Designing a minibinder against a DNA ligase LigA-related protein

This site on a DNA ligase LigA-related protein sets aromatic rings close to acidic side chains. A binder has to cover the rings, which shed water readily, while accommodating carboxylates, which are costly to bury without a polar partner.

Target sequence: MDNNFRNHQQIYELIKRRRNQILVHSYIYFRLFDNIISDETFDKWANELIDLQKQYPDISSQVELYETFKSFTSVGCSSMLPLDNEKLATRAYQLLNEHHKRNSN

Starting binder, 79 residues: MSEEIRELLRELARRIARGEGKESYGELARRLDRLNAPARPLVEIGYMVRRGVPFAEALAEYPELSPEIRRVFEEGYRQ

Folding the sequences together gives this model.
């Protein structure tokens, strides 16, 4: 294969990963007022997701959280994501706790 | 409103005006939240400003902020 990002399955998995990343780090920022990743990394991942969704609309519509992210067209949209979700909160607290353990020692 | 809340509002706004991001002012937002001030709208404004939205326009998106909070936050932004 001459380009992994042209592979349907790899694009599917990347969109899925970026959607979950944007959700959990948005929760940490806008609900917990904390951060694990830099502002630059967050913006990079958000812009990559936006570009992937534009470039591969058919694949994007097949990936989990499509309804949540179909209106996600700029990095500024991350403050408006639907963050009131118990499962999301649980994942965010787990990630934040592990981050603090690694950096407190 | 307490003087502690006022000073936190001013400092958060000063950091936003300096172009600082959530890495800089997260603890200030957490302190405001613990004091029952409206931390969520304020960090959302900071994020909008960091992405290039003019401060006045970002602030206008949150009409639920009290006039006193707006005035103090604006004062901090101009400092």
């Amino acid at each position: 294969m001459d380009n992994n990002f042209r592979n349907h399955q790899q694009i599917y998995e990347l969109i899925k990963r970026r959607r979950n990343q944007i959700l959990v780090h948005s929760y940490i920022y806008f609900r917990l007022f904390d951060n694990i990743i830099s502002d630059e990394t967050f913006d990079k991942w958000a812009n990559e997701l936006i570009d992937l969704q534009k470039q591969y609309p058919d694949i994007s519509s097949q990936v989990e959280l499509y309804e949540t992210f179909k209106s996600f067209t700029s990095v500024g949209c991350s403050s408006m994501l639907p963050l009131d979700n118990e499962k999301l909160a649980t994942r965010a607290y787990q990630l934040l706790n592990e981050h603090h353990k690694r950096n407190s020692n | 409103m307490s003087e502690e809340i006022r000073e936190l509002l001013r400092e958060l706004a000063r950091r936003i005006a300096r172009g600082e991001g959530k890495e800089s002012y997260g603890e200030l937002a957490r302190r405001l939240d613990r004091l029952n001030a409206p931390a969520r709208p304020l960090v959302e404004i900071g994020y909008m400003v960091r992405r290039g939205v003019p401060f006045a326009e970002a602030l206008a998106e949150y009409p639920e902020l009290s006039p006193e909070i707006r005035r103090v936050f604006e004062e901090g932004y101009r400092q």

The binder's helices 2 and 3 face the target's aromatic Tyr29, Phe30, Phe33 and Phe42 and its acidic Asp34, Asp39 and Asp43. All structures and outcomes here are computed, with no affinity measurements behind them. Mutations are always in the binder, and each variant is compared with the parent sequence, the best design so far.

1. Q: What does Gly26→Phe, in helix 2, do? A: It is predicted to be neutral, so the parent stays. Glycine only grazes target Phe33, whereas the new ring rests against target Tyr29, Phe33 and Asp34. Losses elsewhere may offset this: binder Tyr47 leaves target Phe42, and binder Arg50 fits less closely against target Asp39.

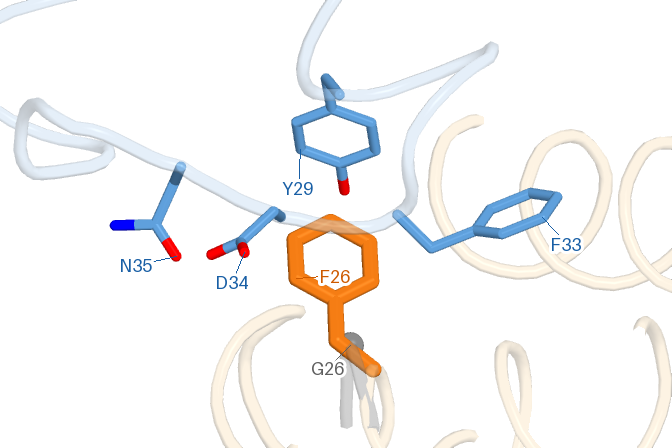
Gly26→Phe near target Tyr29, Phe33 and Asp34, with the old side chain gray, the new one orange and target residues blue. Only one of the repeated predictions is pictured each time, with dashes for its possible hydrogen bonds; the description keeps to bonds found in a majority of the models.

2. Q: How does Lys22→Glu in helix 2 fare with Arg50→Ser and Arg51→Glu in helix 3? A: Computed binding drops sharply, and the parent is kept. Lys22 and Arg50 originally form salt bridges with target Asp39, and Arg51 with target Asp43. The variant cannot be placed reliably, plausibly because it removes these positive charges and presents acids to an acidic patch.

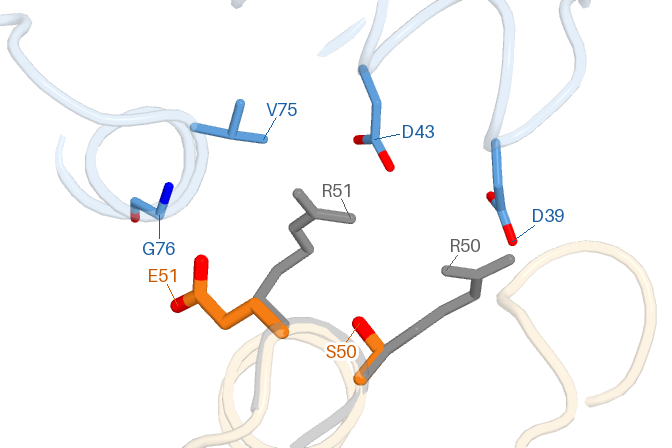
Arg51→Glu and Arg50→Ser, laid onto the earlier design's pose, near target Asp39 and Asp43.

3. Q: What follows from Gly21→Thr, in the loop before helix 2, with Lys22→Arg and Arg30→Ala in that helix? A: Predicted affinity falls. Thr21 adds a hydrogen bond to target Asp39, and Arg22 keeps the salt bridge there. Ala30, however, gives up arginine's salt bridge to target Asp34 and hydrogen bond to the target Phe33 backbone. That loss may outweigh the gains, though the mutations are not separated.

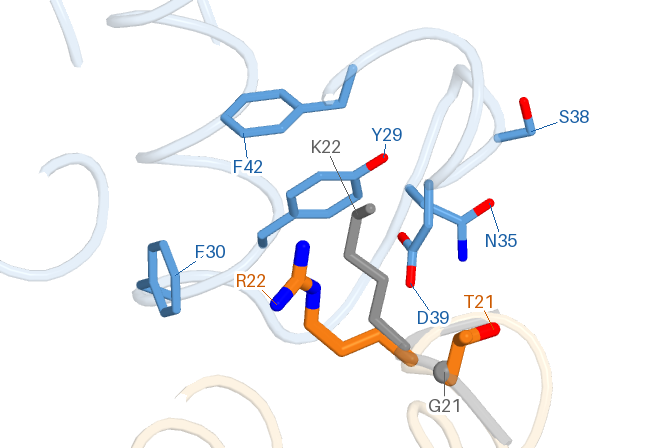
Lys22→Arg and Gly21→Thr near target Tyr29, Asp39 and Phe42.

4. Q: And Arg30→His alone? A: It is predicted to be deleterious. Histidine only brushes target Leu32 and Phe33. Shorter and mostly uncharged, it apparently cannot match arginine, which lies along target Phe33, bonds to its backbone and pairs with target Asp34.

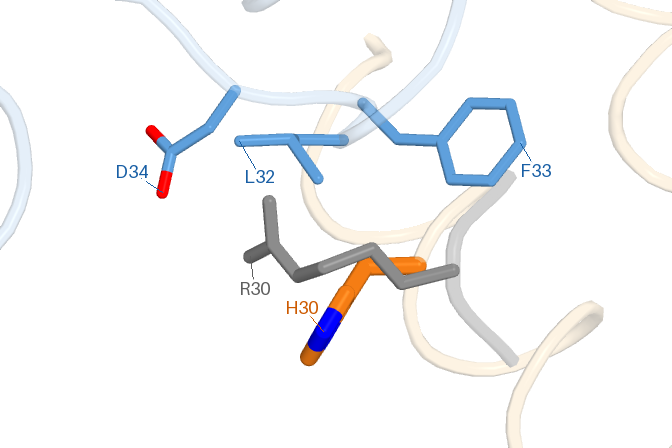
Arg30→His near target Leu32, Phe33 and Asp34.

5. Q: What about Tyr25→His, in helix 2? A: Computed binding goes up greatly, and this variant becomes the parent. Tyrosine has no persistent target contact, and histidine merely skims target Tyr29, so the benefit looks indirect. Binder Lys22 now reaches target Phe42, and the backbones of binder Lys22 and Glu23 gain hydrogen bonds to target Asn35 and Asp39, respectively. The smaller ring may let helix 2 settle better, despite some contact lost from helix 3.

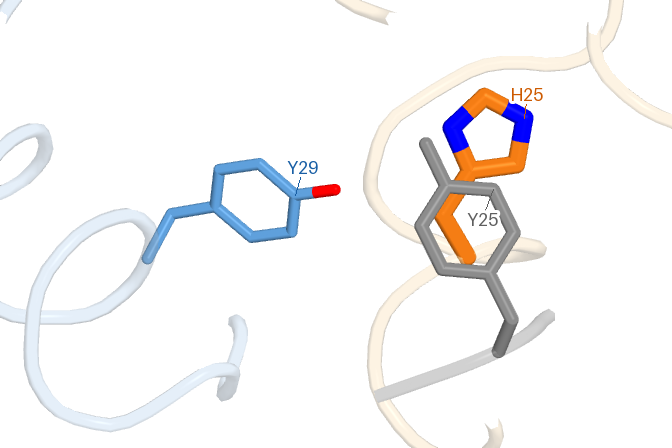
Tyr25→His beside target Tyr29.

6. Q: How does His25→Gln compare? A: Predicted affinity falls, so His25 stays. Glutamine also skims target Tyr29, but the contacts just gained by binder Lys22 and Glu23 disappear. Being smaller than tyrosine seems insufficient, and histidine's particular shape may matter.

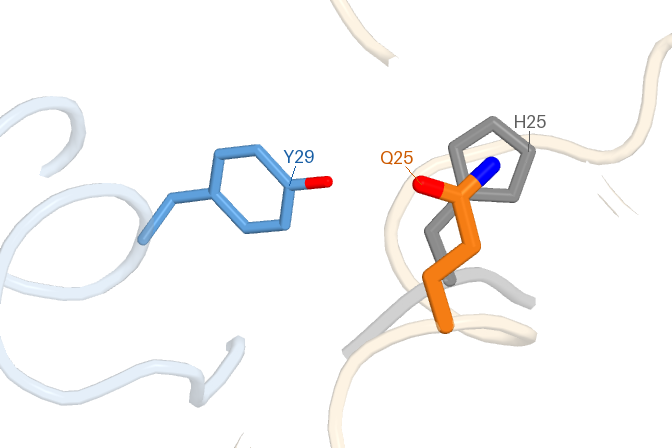
His25→Gln beside target Tyr29.

7. Q: What happens with Gly21→His in the loop, plus Arg40→His and Glu44→Asp in helix 3? A: The set is predicted to be strongly deleterious. His21 stays marginal, and His40 still lies against target Arg31 and Phe33, without the like-charge pairing. The shorter Asp44 trades hydrogen bonds with target Ser78 for bonding to the target Ser79 backbone. Binder Lys22 also loses target Asn35 and Phe42, but no single cause stands out.

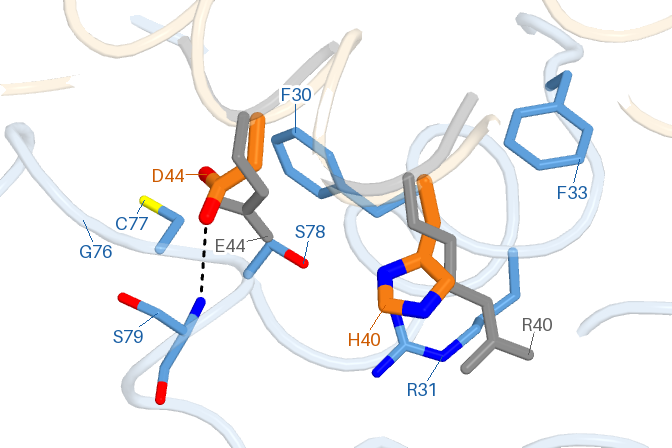
Glu44→Asp and Arg40→His near target Phe30, Arg31, Ser78 and Ser79.

8. Q: What do Lys22→Ile, Glu23→Arg and Arg40→Gln, spanning both helices, do together? A: Computed binding goes down. Arg23 moves from target Ser38 and Asp39 to hydrogen-bond with target Asn35, and Gln40 removes the positive charge beside target Arg31. Relieving these like-charge pairings may not compensate for Ile22, which loses the salt bridge to target Asp39 and contact with target Phe42.

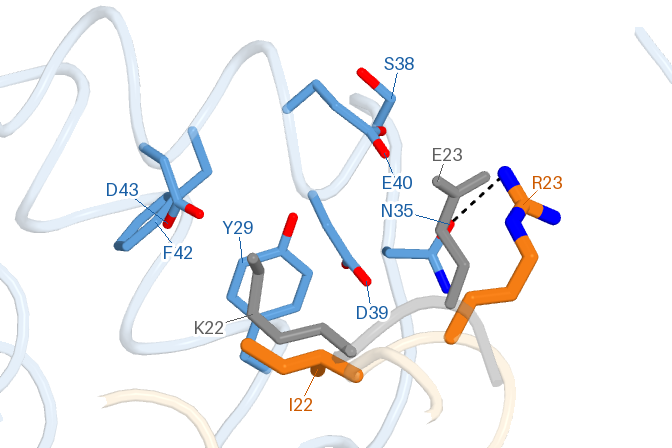
Lys22→Ile and Glu23→Arg near target Tyr29, Asn35, Asp39 and Phe42.

9. Q: How does Arg30→Lys fare with Ala39→Arg and Glu44→Lys in helix 3? A: Predicted affinity falls steeply. No dependable bound arrangement emerges, so explanations are tentative. In the parent, binder Ala39 sits against target Phe33, where arginine might crowd the ring. Lys44 would replace the glutamate bonded to target Ser78 and add positive charge near target Arg31.

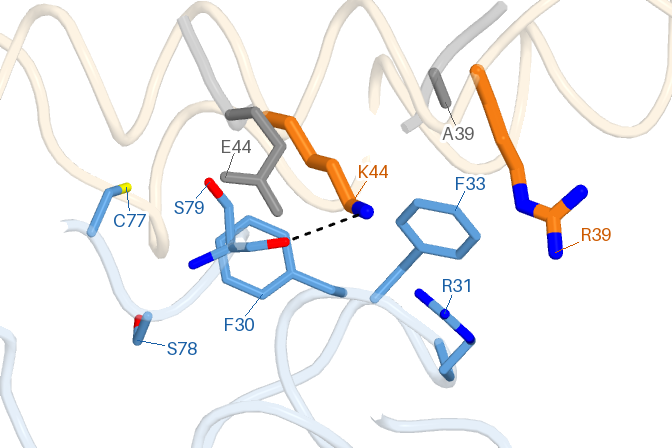
Glu44→Lys and Ala39→Arg near target Phe30, Arg31, Phe33 and Ser78.

10. Q: What comes of Glu23→Gln in helix 2, with Tyr47→Met and Arg51→Met in helix 3? A: The combination is predicted to be beneficial, and all three mutations enter the parent. Gln23 removes an acid beside target Asp39 and rests against target Asn35. Met47 keeps target Phe30 and Gly76, exchanging target Phe42 for Ser79. Met51 covers target Val75 and Gly76, where Arg51 had been hydrogen-bonding to target Asn47. Less repulsion and flexible nonpolar packing could both help, but the credit cannot be divided.

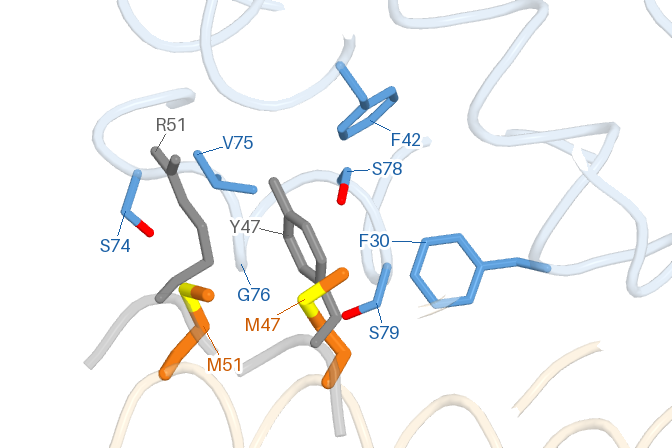
Tyr47→Met and Arg51→Met near target Phe30, Val75, Gly76 and Ser79.

11. Q: What does Gly26→Phe do in this parent? A: Computed binding goes far down, and the complex cannot be modelled with confidence. Gly26 now lies just within reach of both target Tyr29 and Phe33. The ring tolerated earlier may no longer have room, a reminder that a mutation's effect depends on its surroundings.

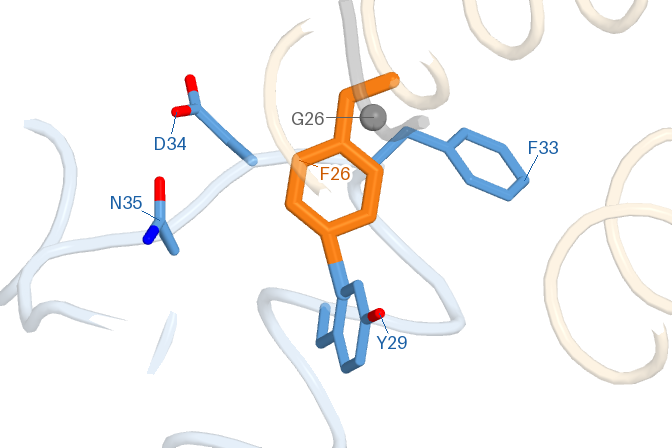
Gly26→Phe near target Tyr29, Phe33 and Asp34.

12. Q: And Lys22→Ile by itself? A: Predicted affinity falls. Isoleucine preserves contact with target Tyr29 and Phe42, but loses the salt bridges to target Asp39 and Asp43 and the backbone hydrogen bond to target Asn35. Lysine seems suited here because its hydrocarbon stem meets the rings while its charged tip meets the acids.

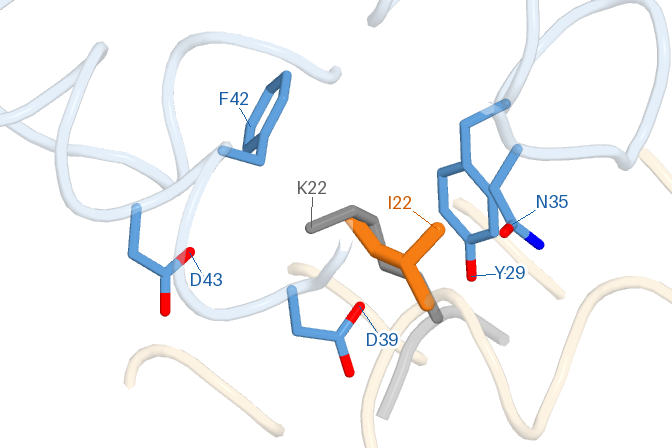
Lys22→Ile near target Tyr29, Asp39, Phe42 and Asp43.

13. Q: What is the effect of Met51→Phe, in helix 3? A: Computed binding is essentially unchanged, and Met51 is retained. Both side chains cover target Val75 and Gly76, suggesting that this patch accepts either nonpolar shape.

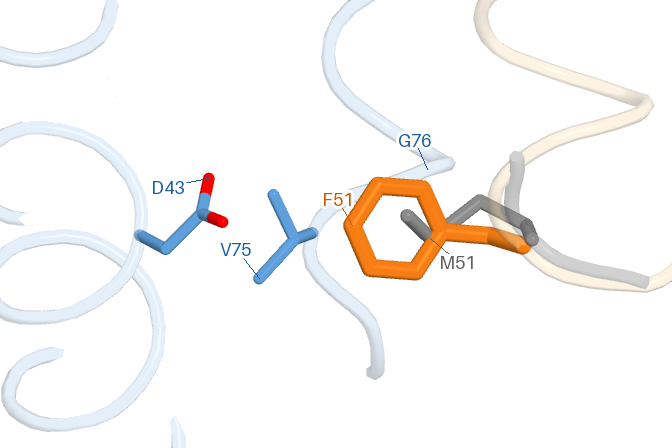
Met51→Phe near target Val75 and Gly76.

14. Q: How does Lys22→Phe fare? A: It is predicted to be deleterious. The ring contacts target Tyr29, Asp39 and Phe42, and binder Gln23 gains contacts with target Ser38 and Asp39. As with isoleucine, though, the salt bridges and the bond to target Asn35 vanish, and extra packing apparently cannot replace them.

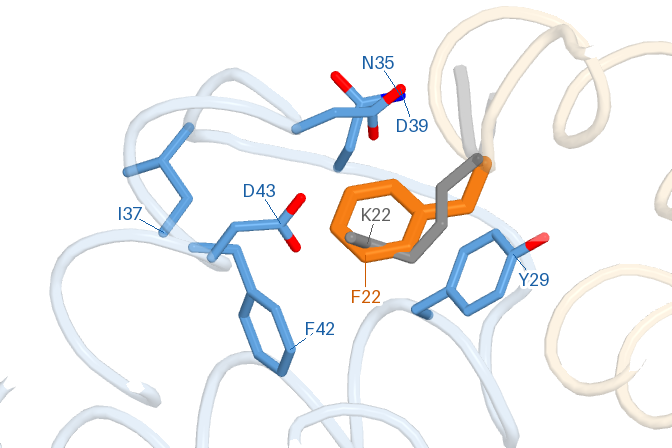
Lys22→Phe near target Tyr29, Asp39, Phe42 and Asp43.

15. Q: What about Gln23→Ala, in helix 2? A: The mutation is predicted to be neutral, so Gln23 stays. Alanine keeps only a glancing contact with target Asn35, suggesting that glutamine's side chain contributes little. Binder Lys22 also loses its salt bridge to target Asp39 without evident cost, perhaps because its pairing with target Asp43 remains.

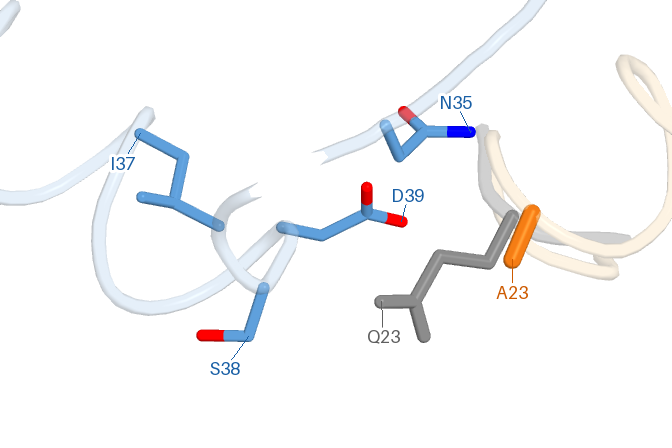
Gln23→Ala near target Asn35, Ser38 and Asp39.

16. Q: What results from Gly21→Asn in the loop, with Ala29→Met and Arg30→His in helix 2? A: Predicted affinity falls sharply, leaving no trustworthy bound structure. His30 is already unfavorable alone in the starting design. Met29 may add crowding where binder Ala29 meets target Phe33, while the role of Asn21, near target Asp39, is unclear.

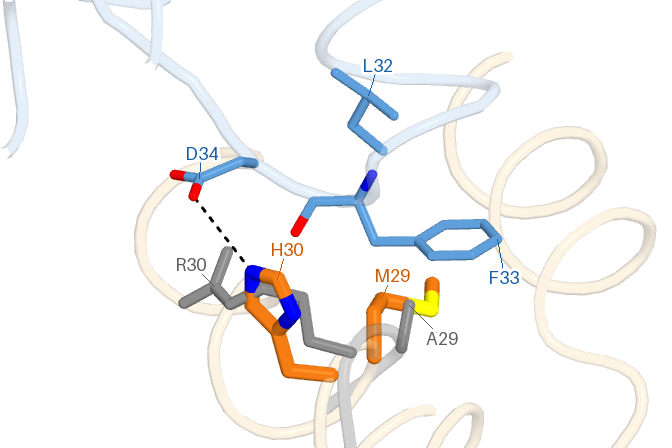
Arg30→His and Ala29→Met near target Leu32, Phe33 and Asp34.

17. Q: How does Arg30→Lys do alongside Arg50→Tyr and Met51→Lys in helix 3? A: Computed binding goes down. Lys30 keeps the salt bridge to target Asp34 but not the hydrogen bond to the target Phe33 backbone. Tyr50 offers target Asp43 a hydrogen bond in place of a salt bridge, and Lys51 loses target Val75. Any of these could contribute.

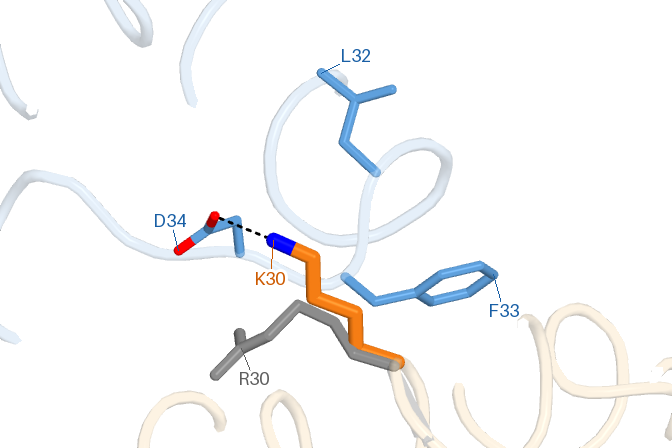
Arg30→Lys near target Leu32, Phe33 and Asp34.

18. Q: What do Arg30→Tyr, Ala39→Glu and Glu44→Gly do together? A: They are predicted to be strongly deleterious, and the binder's placement becomes uncertain. Tyr30 cannot form a salt bridge with target Asp34, Glu39 would put a charge against target Phe33, and Gly44 removes a side chain that meets target Phe30. Glycine may also destabilize helix 3.

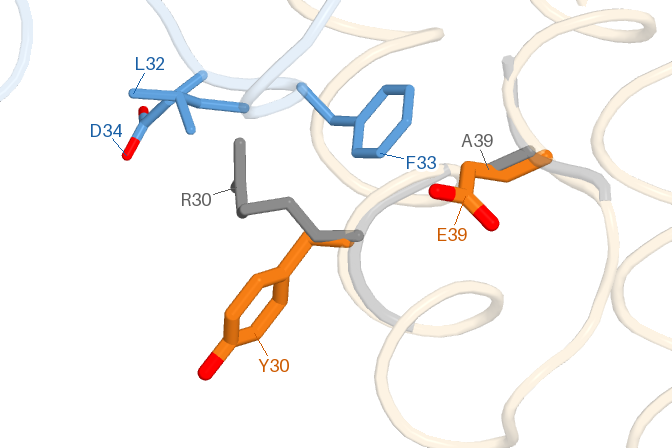
Arg30→Tyr and Ala39→Glu, laid onto the earlier design's pose, near target Phe33 and Asp34.

The best design overall is variant 10, which carries Glu23→Gln, Tyr25→His, Tyr47→Met and Arg51→Met. Its predicted binding is far better than the starting design's, and its interface is modelled with confidence.

Final sequence: MSEEIRELLRELARRIARGEGKQSHGELARRLDRLNAPARPLVEIGMMVRMGVPFAEALAEYPELSPEIRRVFEEGYRQ

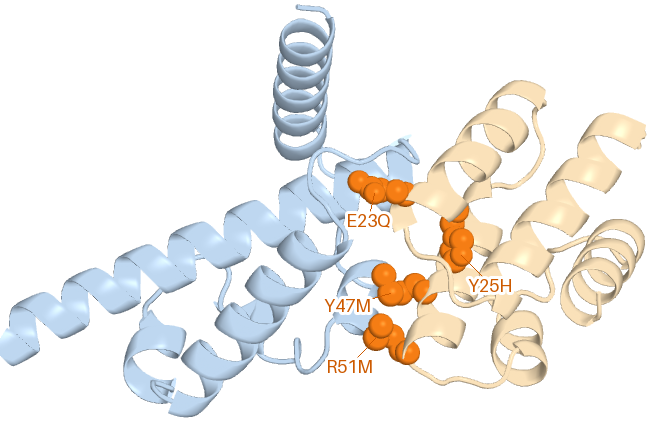
The whole final complex, with the target pale blue, the binder pale orange and side chains that differ from the start as orange spheres.

The predictions favor long, positive binder side chains where the target's rings and acids meet: Lys22 at target Tyr29, Phe42, Asp39 and Asp43, and Arg30 at target Phe33 and Asp34. They also favor binder His25, apparently for how it seats its neighbors. The best design pairs binder Arg50 with target Asp43 and lays Met47 and Met51 over target Phe30, Val75 and Gly76, although these choices are tested mainly in combinations. Binder position 51 accepts methionine or phenylalanine, and position 23 glutamine or alanine.

Around target Phe33, the models favor leaving binder Gly26, Ala29 and Ala39 small, with the evidence for the alanines coming only from combined mutations. They argue against replacing Arg30, making position 22 nonpolar, or turning acidic side chains toward the target's aspartates.